Mutating a nanobody against an amphi-Trp protein

The target is an amphi-Trp domain-containing protein from Thermodesulfobacteriota.

Target sequence: MMSKQKFTYDSIQDVNSVKRYLKSLIRSIDEGKITLTSEDDSIDLKIRNLLHFSIEARKKGRKNRLTLEMRWTDKKEFPIEDDSKPVKISS

Starting nanobody, numbered sequentially rather than by an antibody scheme: DVQLVESGGGLVQAGGSLRVSCAASGRTYSIRATGWFRQAPGKEREFVAAINSRSGSTYYADSVKGRFTISRDSAKNTVYLQMNSLKPEDTAVYYCAAAVRFPGIFINRQEQYDYWGQGTQVTVSS

The two are predicted to dock like this:
């Protein structure tokens, strides 16, 4: 999609730093908005009361992975349908 | 073992300007980011601006972009917040904070900051 924003972050952190990031995430959720910021960019995500939440954990030998995902849709006014394009940007 | 002291707060008319300062002492070489937060009566502390101690990159809350400028004088270990076009909504106690590990994507979050000053009152009259 031409207008989507993407914000990515990757780093190696010790456990205490990860805990501080999670604390900031929890507080952001409490306040209803998550703001992620880099030197030249930022993204604001408004949290809703209901969201899709999933956790996936994998263990292979000595390697471990934990993935957490939250998904939701912002509130918005209903768009006026264009009768000339019945199959549109619905994907 | 980092101490932060804010100064420069006061009373100013709406539309006016004010500069607040944050002087750091102690193990100042360990500071990776310095931020300004503010707290109005009855509200939670909120992010205003921050500066990366190594790169000098600056970060601002949307509510102050274009009006406030954060800067650093590394020779004096002092960070400044120049506040222009002040509004009554800017009235708050302004706190300086320092982080010894760069906060990264949560530079706007108070939980990332290790040391805090006592605050300086800024009051904007209408």
């Amino acid at each position: 999609m031409m207008s989507k924003q993407k914000f990515t972050y990757d780093s190696i952190q010790d456990v205490n730093s990860v805990k501080r990031y999670l604390k900031s995430l929890i507080r952001s959720i409490d306040e209803g908005k998550i703001t992620l910021t880099s030197e030249d960019d930022s993204i604001d995500l408004k949290i809703r009361n209901l969201l899709h939440f999933s956790i996936e954990a994998r263990k292979k030998g000595r390697k471990n992975r934990l993935t957490l995902e939250m998904r939701w849709t912002d509130k918005k006014e209903f768009p006026i349908e264009d009768d000339s394009k019945p199959v549109k940007i619905s994907s | 073992d980092v101490q932060l002291v804010e100064s420069g707060g006061g009373l100013v008319q709406a539309g006016g300007s004010l500069r607040v300062s944050c002087a750091a002492s102690g193990r100042t070489y360990s500071i990776r980011a310095t931020g300004w937060f503010r707290q109005a009566p009855g509200k939670e502390r909120e992010f205003v601006a921050a500066i990366n101690s190594r790169s000098g990159s600056t970060y601002y809350a949307d509510s102050v972009k274009g009006r406030f400028t954060i800067s650093r004088d590394s020779a004096k270990n002092t960070v400044y917040l120049q506040m222009n076009s002040l509004k009554p909504e800017d009235t708050a106690v302004y706190y300086c904070a320092a982080a010894v590990r760069f906060p990264g994507i949560f530079i706007n979050r108070q939980e990332q900051y290790d040391y805090w000053g006592q605050g300086t009152q800024v009051t904007v009259s209408s």

Every structure and binding effect here is inferred by computation, and none has been measured.

1. Would you expect Ile105 to Asn with Gln112 to Trp to loosen the starting nanobody's hold? In its CDR3 loop, Ile105 packs against target Phe7, Tyr9 and Leu36, while Gln112 touches target Arg20, Tyr21 and Ser24. Prediction: yes, it loosens greatly. No reliable binding pose emerges. A polar amide probably suits that greasy patch poorly, though tryptophan's bulk could also be responsible. The starting design remains the incumbent.

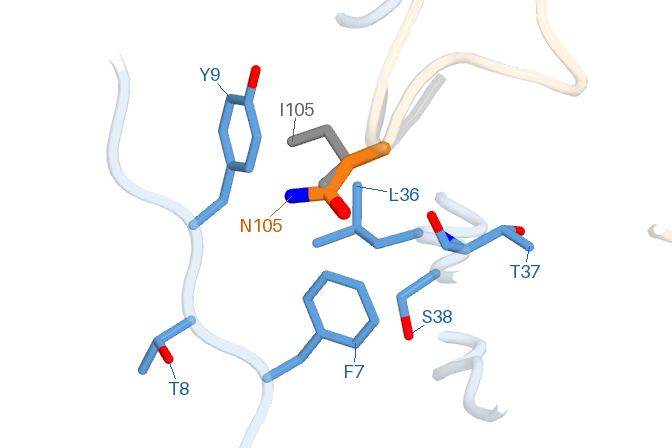
Ile105 to Asn overlaid on the earlier pose near target Phe7, Tyr9 and Leu36, with the old side chain gray, the new one orange and target residues blue. Each close-up shows one of several predicted models, with close polar atoms joined by dashes; the text goes by what most predictions agree on, which may be fewer bonds.

2. Is Gly104 to Glu with Asp114 to Leu a gain or a loss, in your view? In CDR3, Gly104 grazes target Tyr21 and Thr37, and Asp114 forms a salt bridge with target Arg20. Prediction: seemingly a wash. Glu104 hydrogen-bonds to target Tyr9, Gln13 and Tyr21, but the bridge goes, as do some neighboring hydrogen bonds. Gains and losses may cancel, and neither mutation is kept.

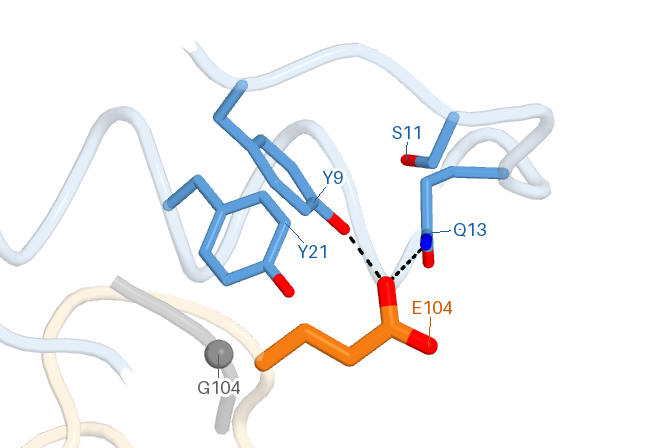
Gly104 to Glu beside target Tyr9, Gln13 and Tyr21.

3. How is binding affected by Arg101 to Lys, Ile105 to Met and Phe106 to Tyr? In CDR3, Arg101 engages target Asp14 and Ser17, Ile105 covers target Phe7, Tyr9 and Leu36, and Phe106 lies against target Tyr21, Ser24, Leu25 and Leu36. Prediction: negatively, so the incumbent stays. These conservative swaps leave no convincing pose. The hydrophobic patch may be particular about shape, but no single mutation can be blamed.

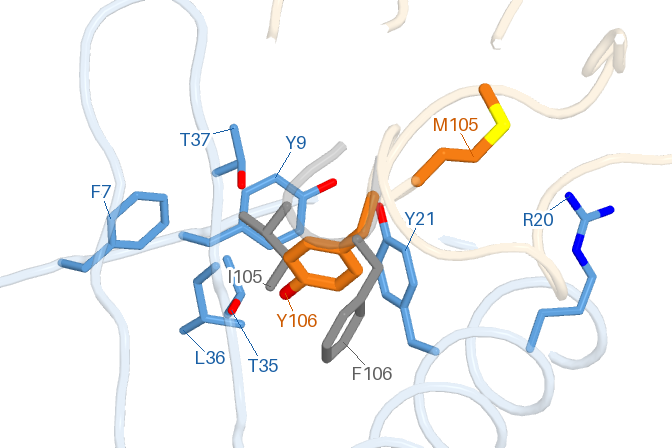
Phe106 to Tyr and Ile105 to Met overlaid on the earlier pose, near target Phe7, Tyr9, Tyr21 and Leu36.

4. Does Ile105 to Gly with Tyr113 to Gly outperform the incumbent? Besides its hydrophobic packing, Ile105 pairs backbone to backbone with target Thr37, whereas Tyr113, also in CDR3, only brushes target Arg20. Prediction: no, it underperforms badly and is dropped. The model cannot place it confidently. Glycines remove packing surface and add flexibility, which probably makes the loop harder to hold in shape.

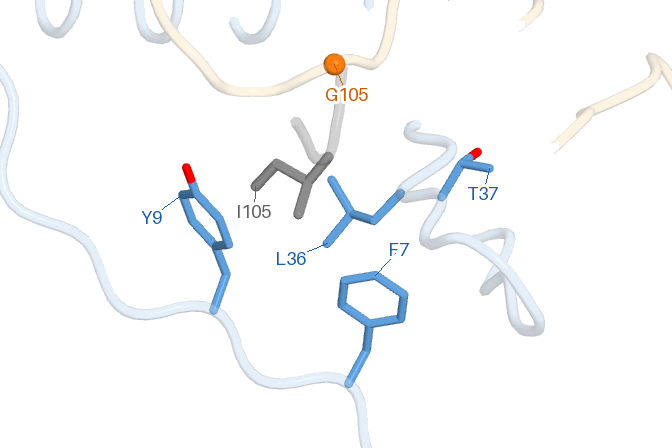
Ile105 to Gly overlaid on the earlier pose, with target Phe7, Tyr9, Leu36 and Thr37.

5. Would you expect Phe102 to Pro with Gly104 to Ser to loosen the hold? Both CDR3 residues skim target Tyr21, and Gly104 also grazes target Thr37. Prediction: no, it tightens, and this becomes the incumbent. Ser104 hydrogen-bonds to target Tyr9 and packs against both tyrosines, while Pro102 takes over a backbone hydrogen bond to target Tyr21 from binder Pro103. The added contact may help, as may a stiffer loop.

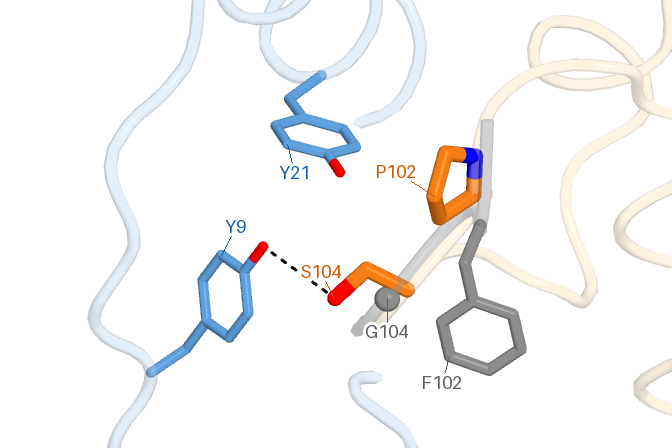
Gly104 to Ser and Phe102 to Pro beside target Tyr9 and Tyr21.

6. Would you call Ser57 to Gln, Tyr59 to Arg and Ile105 to Trp a gain or a loss? In CDR2, Ser57 hydrogen-bonds to target Glu39 and Tyr59 rests on target Thr37 and Glu39. Ile105 packs against target Phe7, Tyr9, Leu36 and Thr37. Prediction: seemingly a heavy loss, and none is kept. No dependable pose appears. Tryptophan may overfill the isoleucine's space, although the CDR2 changes could matter as much.

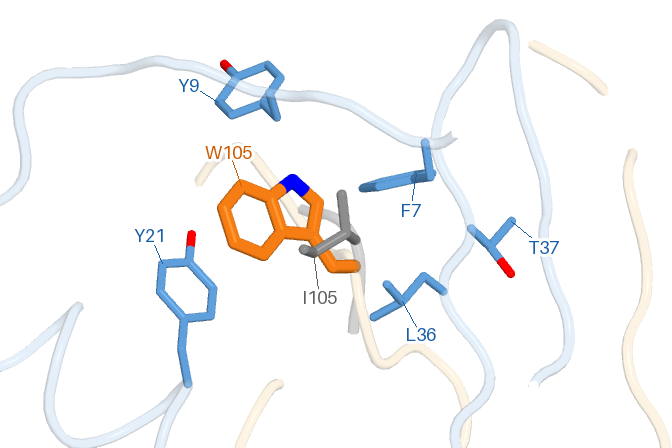
Ile105 to Trp with target Phe7, Tyr9, Tyr21, Leu36 and Thr37.

7. What happens to binding with Tyr59 to Leu, Arg109 to Asn and Glu111 to Leu? Tyr59 lies on target Thr37 and Glu39. In CDR3, Arg109 touches target Ser24 and Arg27 and salt-bridges to target Glu31, while Glu111 meets target Lys23 and Arg27. Prediction: it suffers severely, so the incumbent stands. The pose becomes uncertain, plausibly because the binder gives up both an aromatic contact and charges that complement the target's helix.

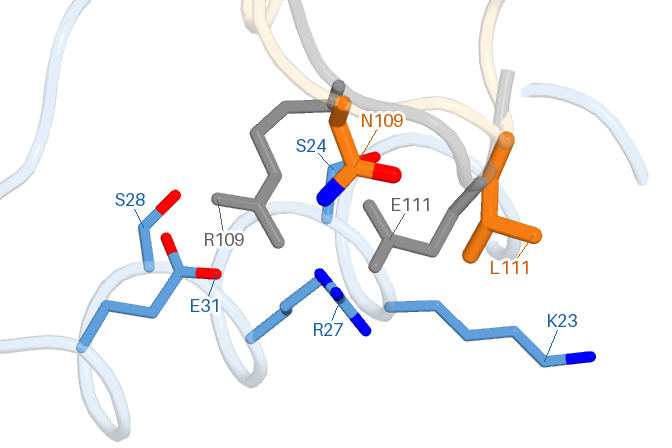
Arg109 to Asn and Glu111 to Leu near target Lys23, Arg27 and Glu31.

8. Does combining Asn52 to Tyr, Arg101 to Ser and Gln112 to Met beat the incumbent? Asn52 in CDR2 has no stable contact. Arg101 engages target Asp14 and Ser17 but sits near the like-charged target Arg20, and Gln112 touches target Arg20, Tyr21 and Ser24. Prediction: yes, it outperforms, and all three carry forward. Tyr52 packs along target Thr37 to Glu39, hydrogen-bonding to Thr37, and binder Ser55 replaces Ser57 against Glu39. Ser101 and Met112 make backbone hydrogen bonds with target Arg20, and Met112 packs against Arg20 and Tyr21. New strand contact and less repulsion may outweigh the lost salt bridge.

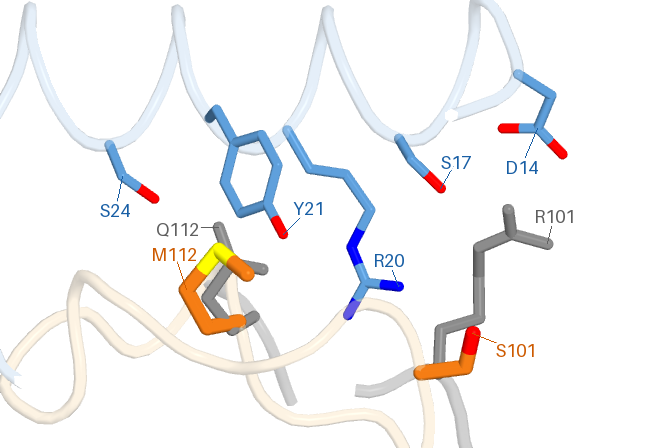
Gln112 to Met and Arg101 to Ser with target Asp14, Ser17, Arg20, Tyr21 and Ser24.

9. Would you expect Phe106 to Lys with Tyr113 to Lys to weaken the grip? Phe106 nestles against target Tyr21, Ser24, Leu25 and Leu36, and Tyr113 hardly reaches target Arg20. Prediction: yes, drastically, and both are discarded. No credible pose remains. Burying a charge among leucines is costly, and Lys113 may also be repelled by the target's arginine.

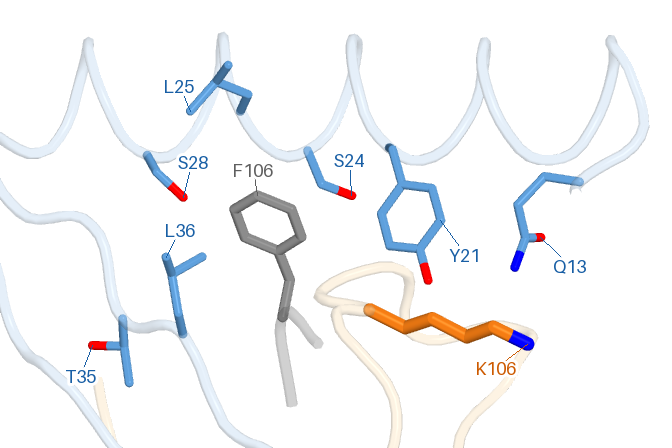
Phe106 to Lys among target Tyr21, Ser24, Leu25 and Leu36.

10. In your view, is Pro102 to Tyr with Arg109 to Tyr a gain or a loss? Pro102 now packs against target Ser17, Arg20 and Tyr21, and Arg109 touches target Ser24 and Arg27 while bridging to Glu31. Prediction: seemingly a large loss, leaving the incumbent in place. Tyr109 packs along the helix and hydrogen-bonds to target Ser28 and Glu31, but Tyr102 merely grazes target Tyr9 and Gln13. Backbone hydrogen bonds to target Arg20 and Thr37 disappear, suggesting a loop that sits less well.

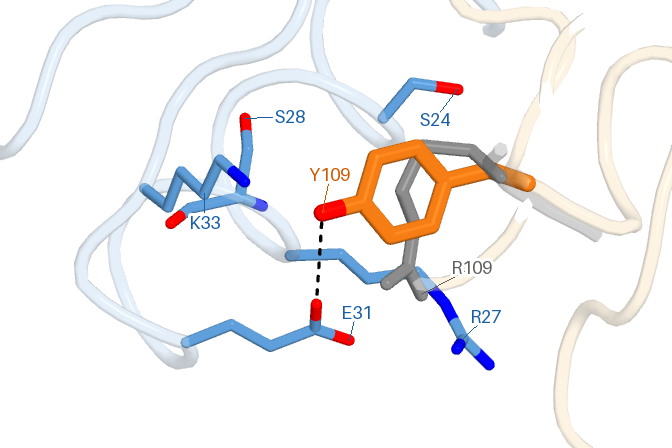
Arg109 to Tyr beside target Ser24, Arg27, Ser28 and Glu31.

11. How is binding affected by Pro103 to Asp with Ser104 to Val? Pro103 in CDR3 packs on target Tyr9 and makes a backbone hydrogen bond with target Tyr21. Ser104 by now only brushes target Thr37. Prediction: positively, giving a new incumbent. Asp103 preserves proline's contacts and adds a hydrogen bond to target Tyr9, a plausible source of the gain. Val104 makes only glancing contact with target Thr37 and Ser38, so its contribution is unclear.

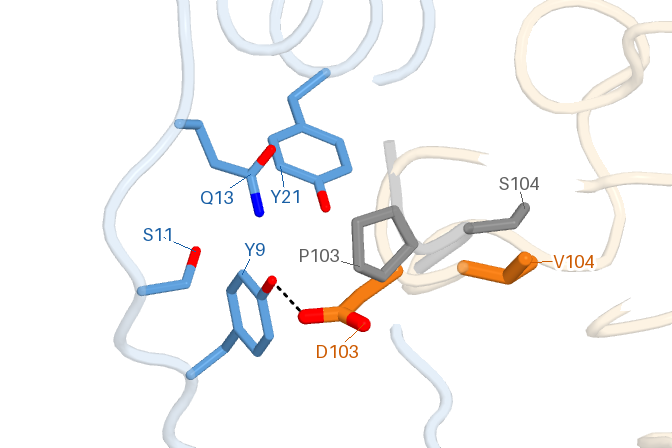
Pro103 to Asp and Ser104 to Val near target Tyr9, Gln13 and Tyr21.

12. Does Ser55 to Asn with Ser101 to Asp outperform the incumbent? Ser55 in CDR2 hydrogen-bonds to target Glu39, and Ser101's backbone does so to target Arg20. Prediction: no, they perform alike, and the serines stay. Asn55 trades part of its bonding with Glu39 for a bond to target Asp40, which binder Arg54 also reaches. Asp101 keeps the backbone bond, so perhaps little changes on balance.

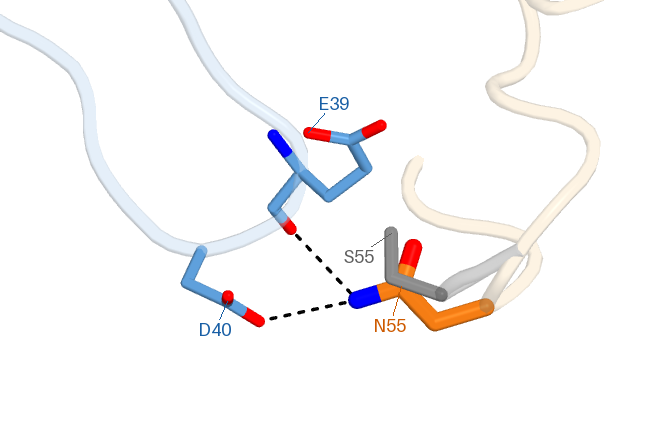
Ser55 to Asn beside target Glu39 and Asp40.

13. Would you expect Ser55 to Phe with Phe106 to Leu to loosen the hold? Ser55 hydrogen-bonds to target Glu39, and Phe106 contacts target Tyr21, Ser24, Leu25 and Leu36. Prediction: yes, it loosens, and neither is adopted. Phe55 still lies against Glu39 but has no hydroxyl to offer it. Leu106 keeps the other contacts yet loses target Tyr21, probably because it is smaller. Either loss could explain the decline.

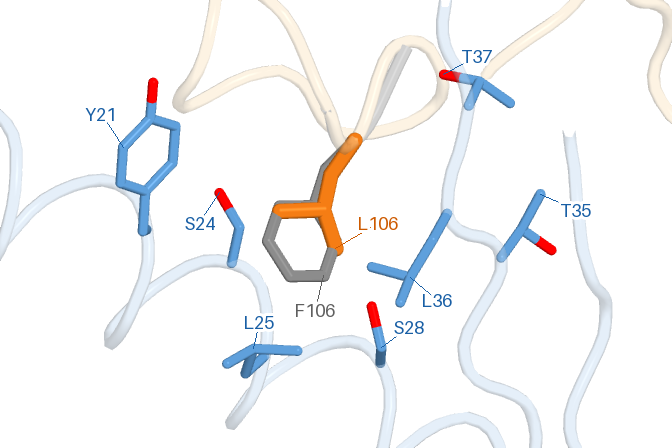
Phe106 to Leu with target Tyr21, Ser24, Leu25 and Leu36.

14. Would you judge Tyr52 to Ala, Tyr59 to Gln and Phe106 to Met a gain or a loss? The tyrosines pack and hydrogen-bond along the target between Thr37 and Ser42, while Phe106 sits against target Tyr21 and the nearby leucines. Prediction: seemingly a steep loss, so nothing changes hands. There is no trustworthy pose, probably because aromatic packing is stripped from both loops at once.

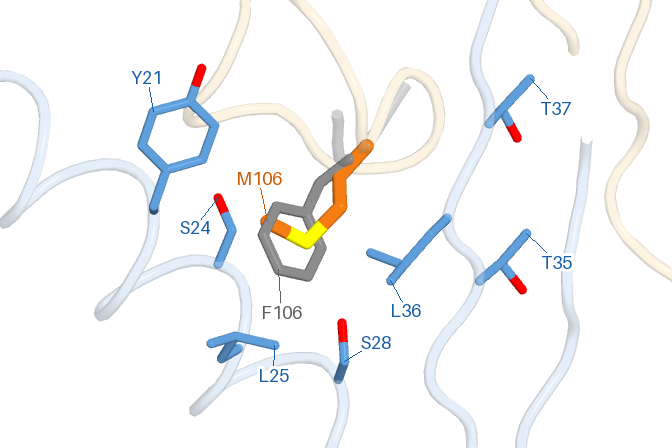
Phe106 to Met with target Tyr21, Leu25 and Leu36.

15. How does binding respond to Arg32 to Ser with Tyr52 to Trp? Arg32 in CDR1 grazes target Glu39. Tyr52 covers target Thr37 to Glu39 and hydrogen-bonds to Thr37 and Ser38. Prediction: negatively, and the incumbent holds. Trp52 covers the same stretch without those bonds, Ser32 makes no lasting contact, and binder Ser55 and Tyr59 also lose hydrogen bonds. Tyrosine's hydroxyl seems useful, though removing a positive charge near Glu39 may contribute.

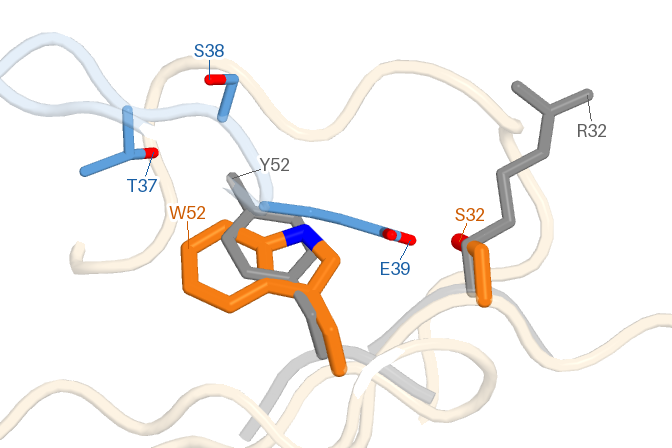
Tyr52 to Trp and Arg32 to Ser near target Thr37, Ser38 and Glu39.

16. Does Met112 to Ala with Asp114 to Tyr improve on the incumbent? Met112 packs on target Tyr21 and bonds through its backbone to target Arg20, which Asp114 holds in a salt bridge. Prediction: no, it underperforms by a wide margin and is set aside. Both replacements make only faint contact, and binder Ser101 lets go of Arg20 too. Since design 2 loses the bridge without net harm, methionine's missing packing may be an important part of this loss.

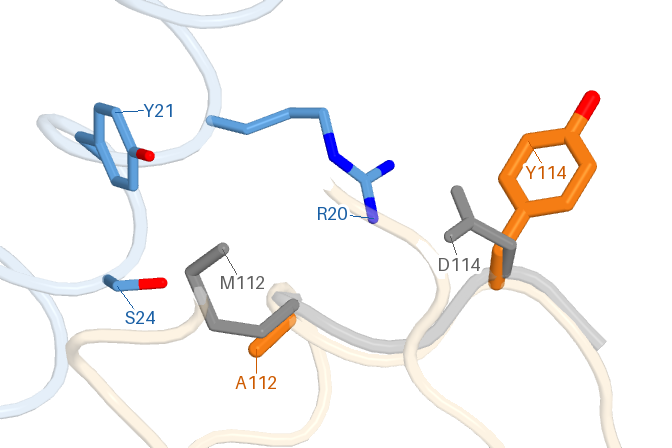
Met112 to Ala and Asp114 to Tyr near target Arg20, Tyr21 and Ser24.

17. Would you expect Ile105 to Val with Phe106 to Ser to slacken the grip? Ile105 touches target Tyr9 and Tyr21 and pairs with the backbone of target Thr37. Phe106 lies against target Tyr21, Ser24, Leu25 and Leu36. Prediction: yes, sharply, so both are rejected. Val105 keeps its predecessor's contacts and also reaches target Phe7 and Leu36, but Ser106 offers only a hydrogen bond to the backbone of target Thr35. Binder Pro102 loses some packing too. The missing ring is the likelier cause.

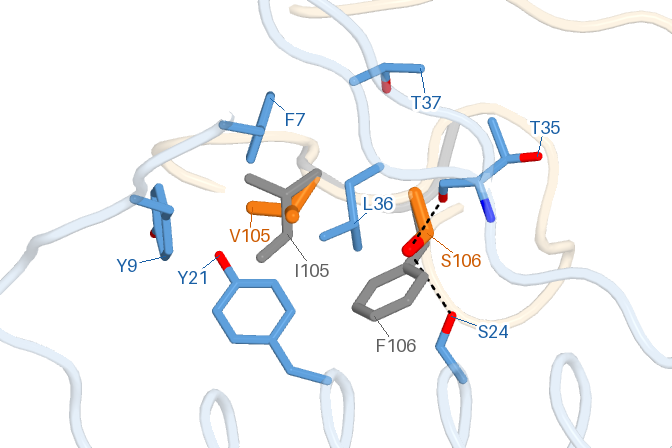
Ile105 to Val and Phe106 to Ser with target Phe7, Tyr9, Tyr21, Thr35 and Leu36.

18. Is Phe106 to Tyr, Glu111 to Asp and Asp114 to Ser a gain or a loss, would you say? Phe106 occupies the patch around target Leu25 and Leu36, Glu111 touches target Arg20 and Lys23 and bridges to Arg27, and Asp114 bridges to target Arg20. Prediction: seemingly a major loss, and none is kept. Tyr106 retains the packing and Asp111 bridges to both Lys23 and Arg27, but Arg20 loses its salt bridge and its backbone bonds with binder residues 101, 111 and 112. That release may be costly, as may a hydroxyl among leucines.

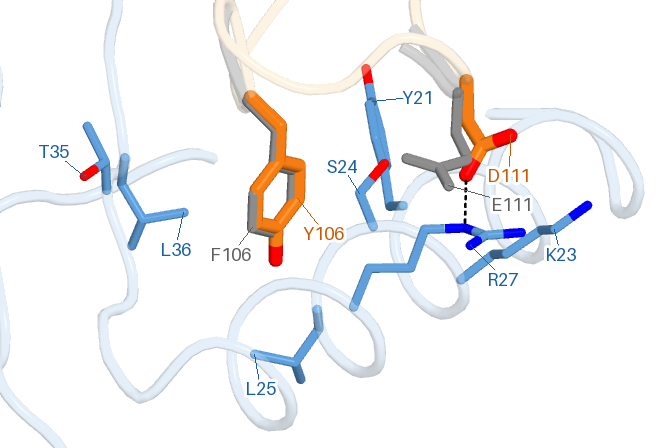
Phe106 to Tyr and Glu111 to Asp near target Tyr21, Lys23, Leu25, Arg27 and Leu36.

The best overall is design 11, predicted to bind far better than the start and with a confidently modelled interface. It carries Asn52 to Tyr, Arg101 to Ser, Phe102 to Pro, Pro103 to Asp, Gly104 to Val and Gln112 to Met.

Final sequence: DVQLVESGGGLVQAGGSLRVSCAASGRTYSIRATGWFRQAPGKEREFVAAIYSRSGSTYYADSVKGRFTISRDSAKNTVYLQMNSLKPEDTAVYYCAAAVSPDVIFINRQEMYDYWGQGTQVTVSS

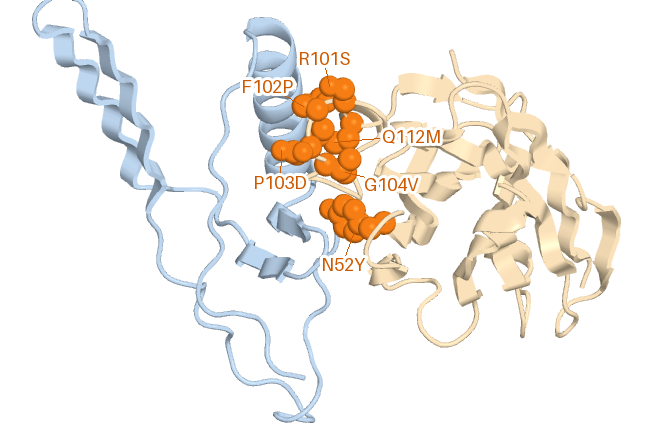
The whole final complex, with the target pale blue, the binder pale orange and side chains that differ from the start as orange spheres.

So what does this target want? Every design changes several residues, so preferences at single positions are inferences. At the center, the predictions favor hydrophobic Ile105 and Phe106 on the binder, covering target Tyr9, Tyr21, Leu25 and Leu36, with backbone pairing to target Thr37. Every design that alters either fares worse, although valine at 105 preserves the contacts.

Along the target's helix, they favor a small polar residue at binder position 101, proline at 102 and methionine at 112, gathered around target Arg20 and Tyr21. Binder Arg109, Glu111 and Asp114 supply opposite charges to target Glu31, Arg27 and Arg20. Nearby, binder Asp103 hydrogen-bonds to target Tyr9, while position 104 appears tolerant.

From target Thr37 to Ser42, the predictions favor binder tyrosines at 52 and 59, which both pack and hydrogen-bond, with serine or asparagine at 55. They argue against putting polar or charged groups in the hydrophobic center, trading CDR2's hydroxyls for bulk, or weakening several contacts with target Arg20 at once.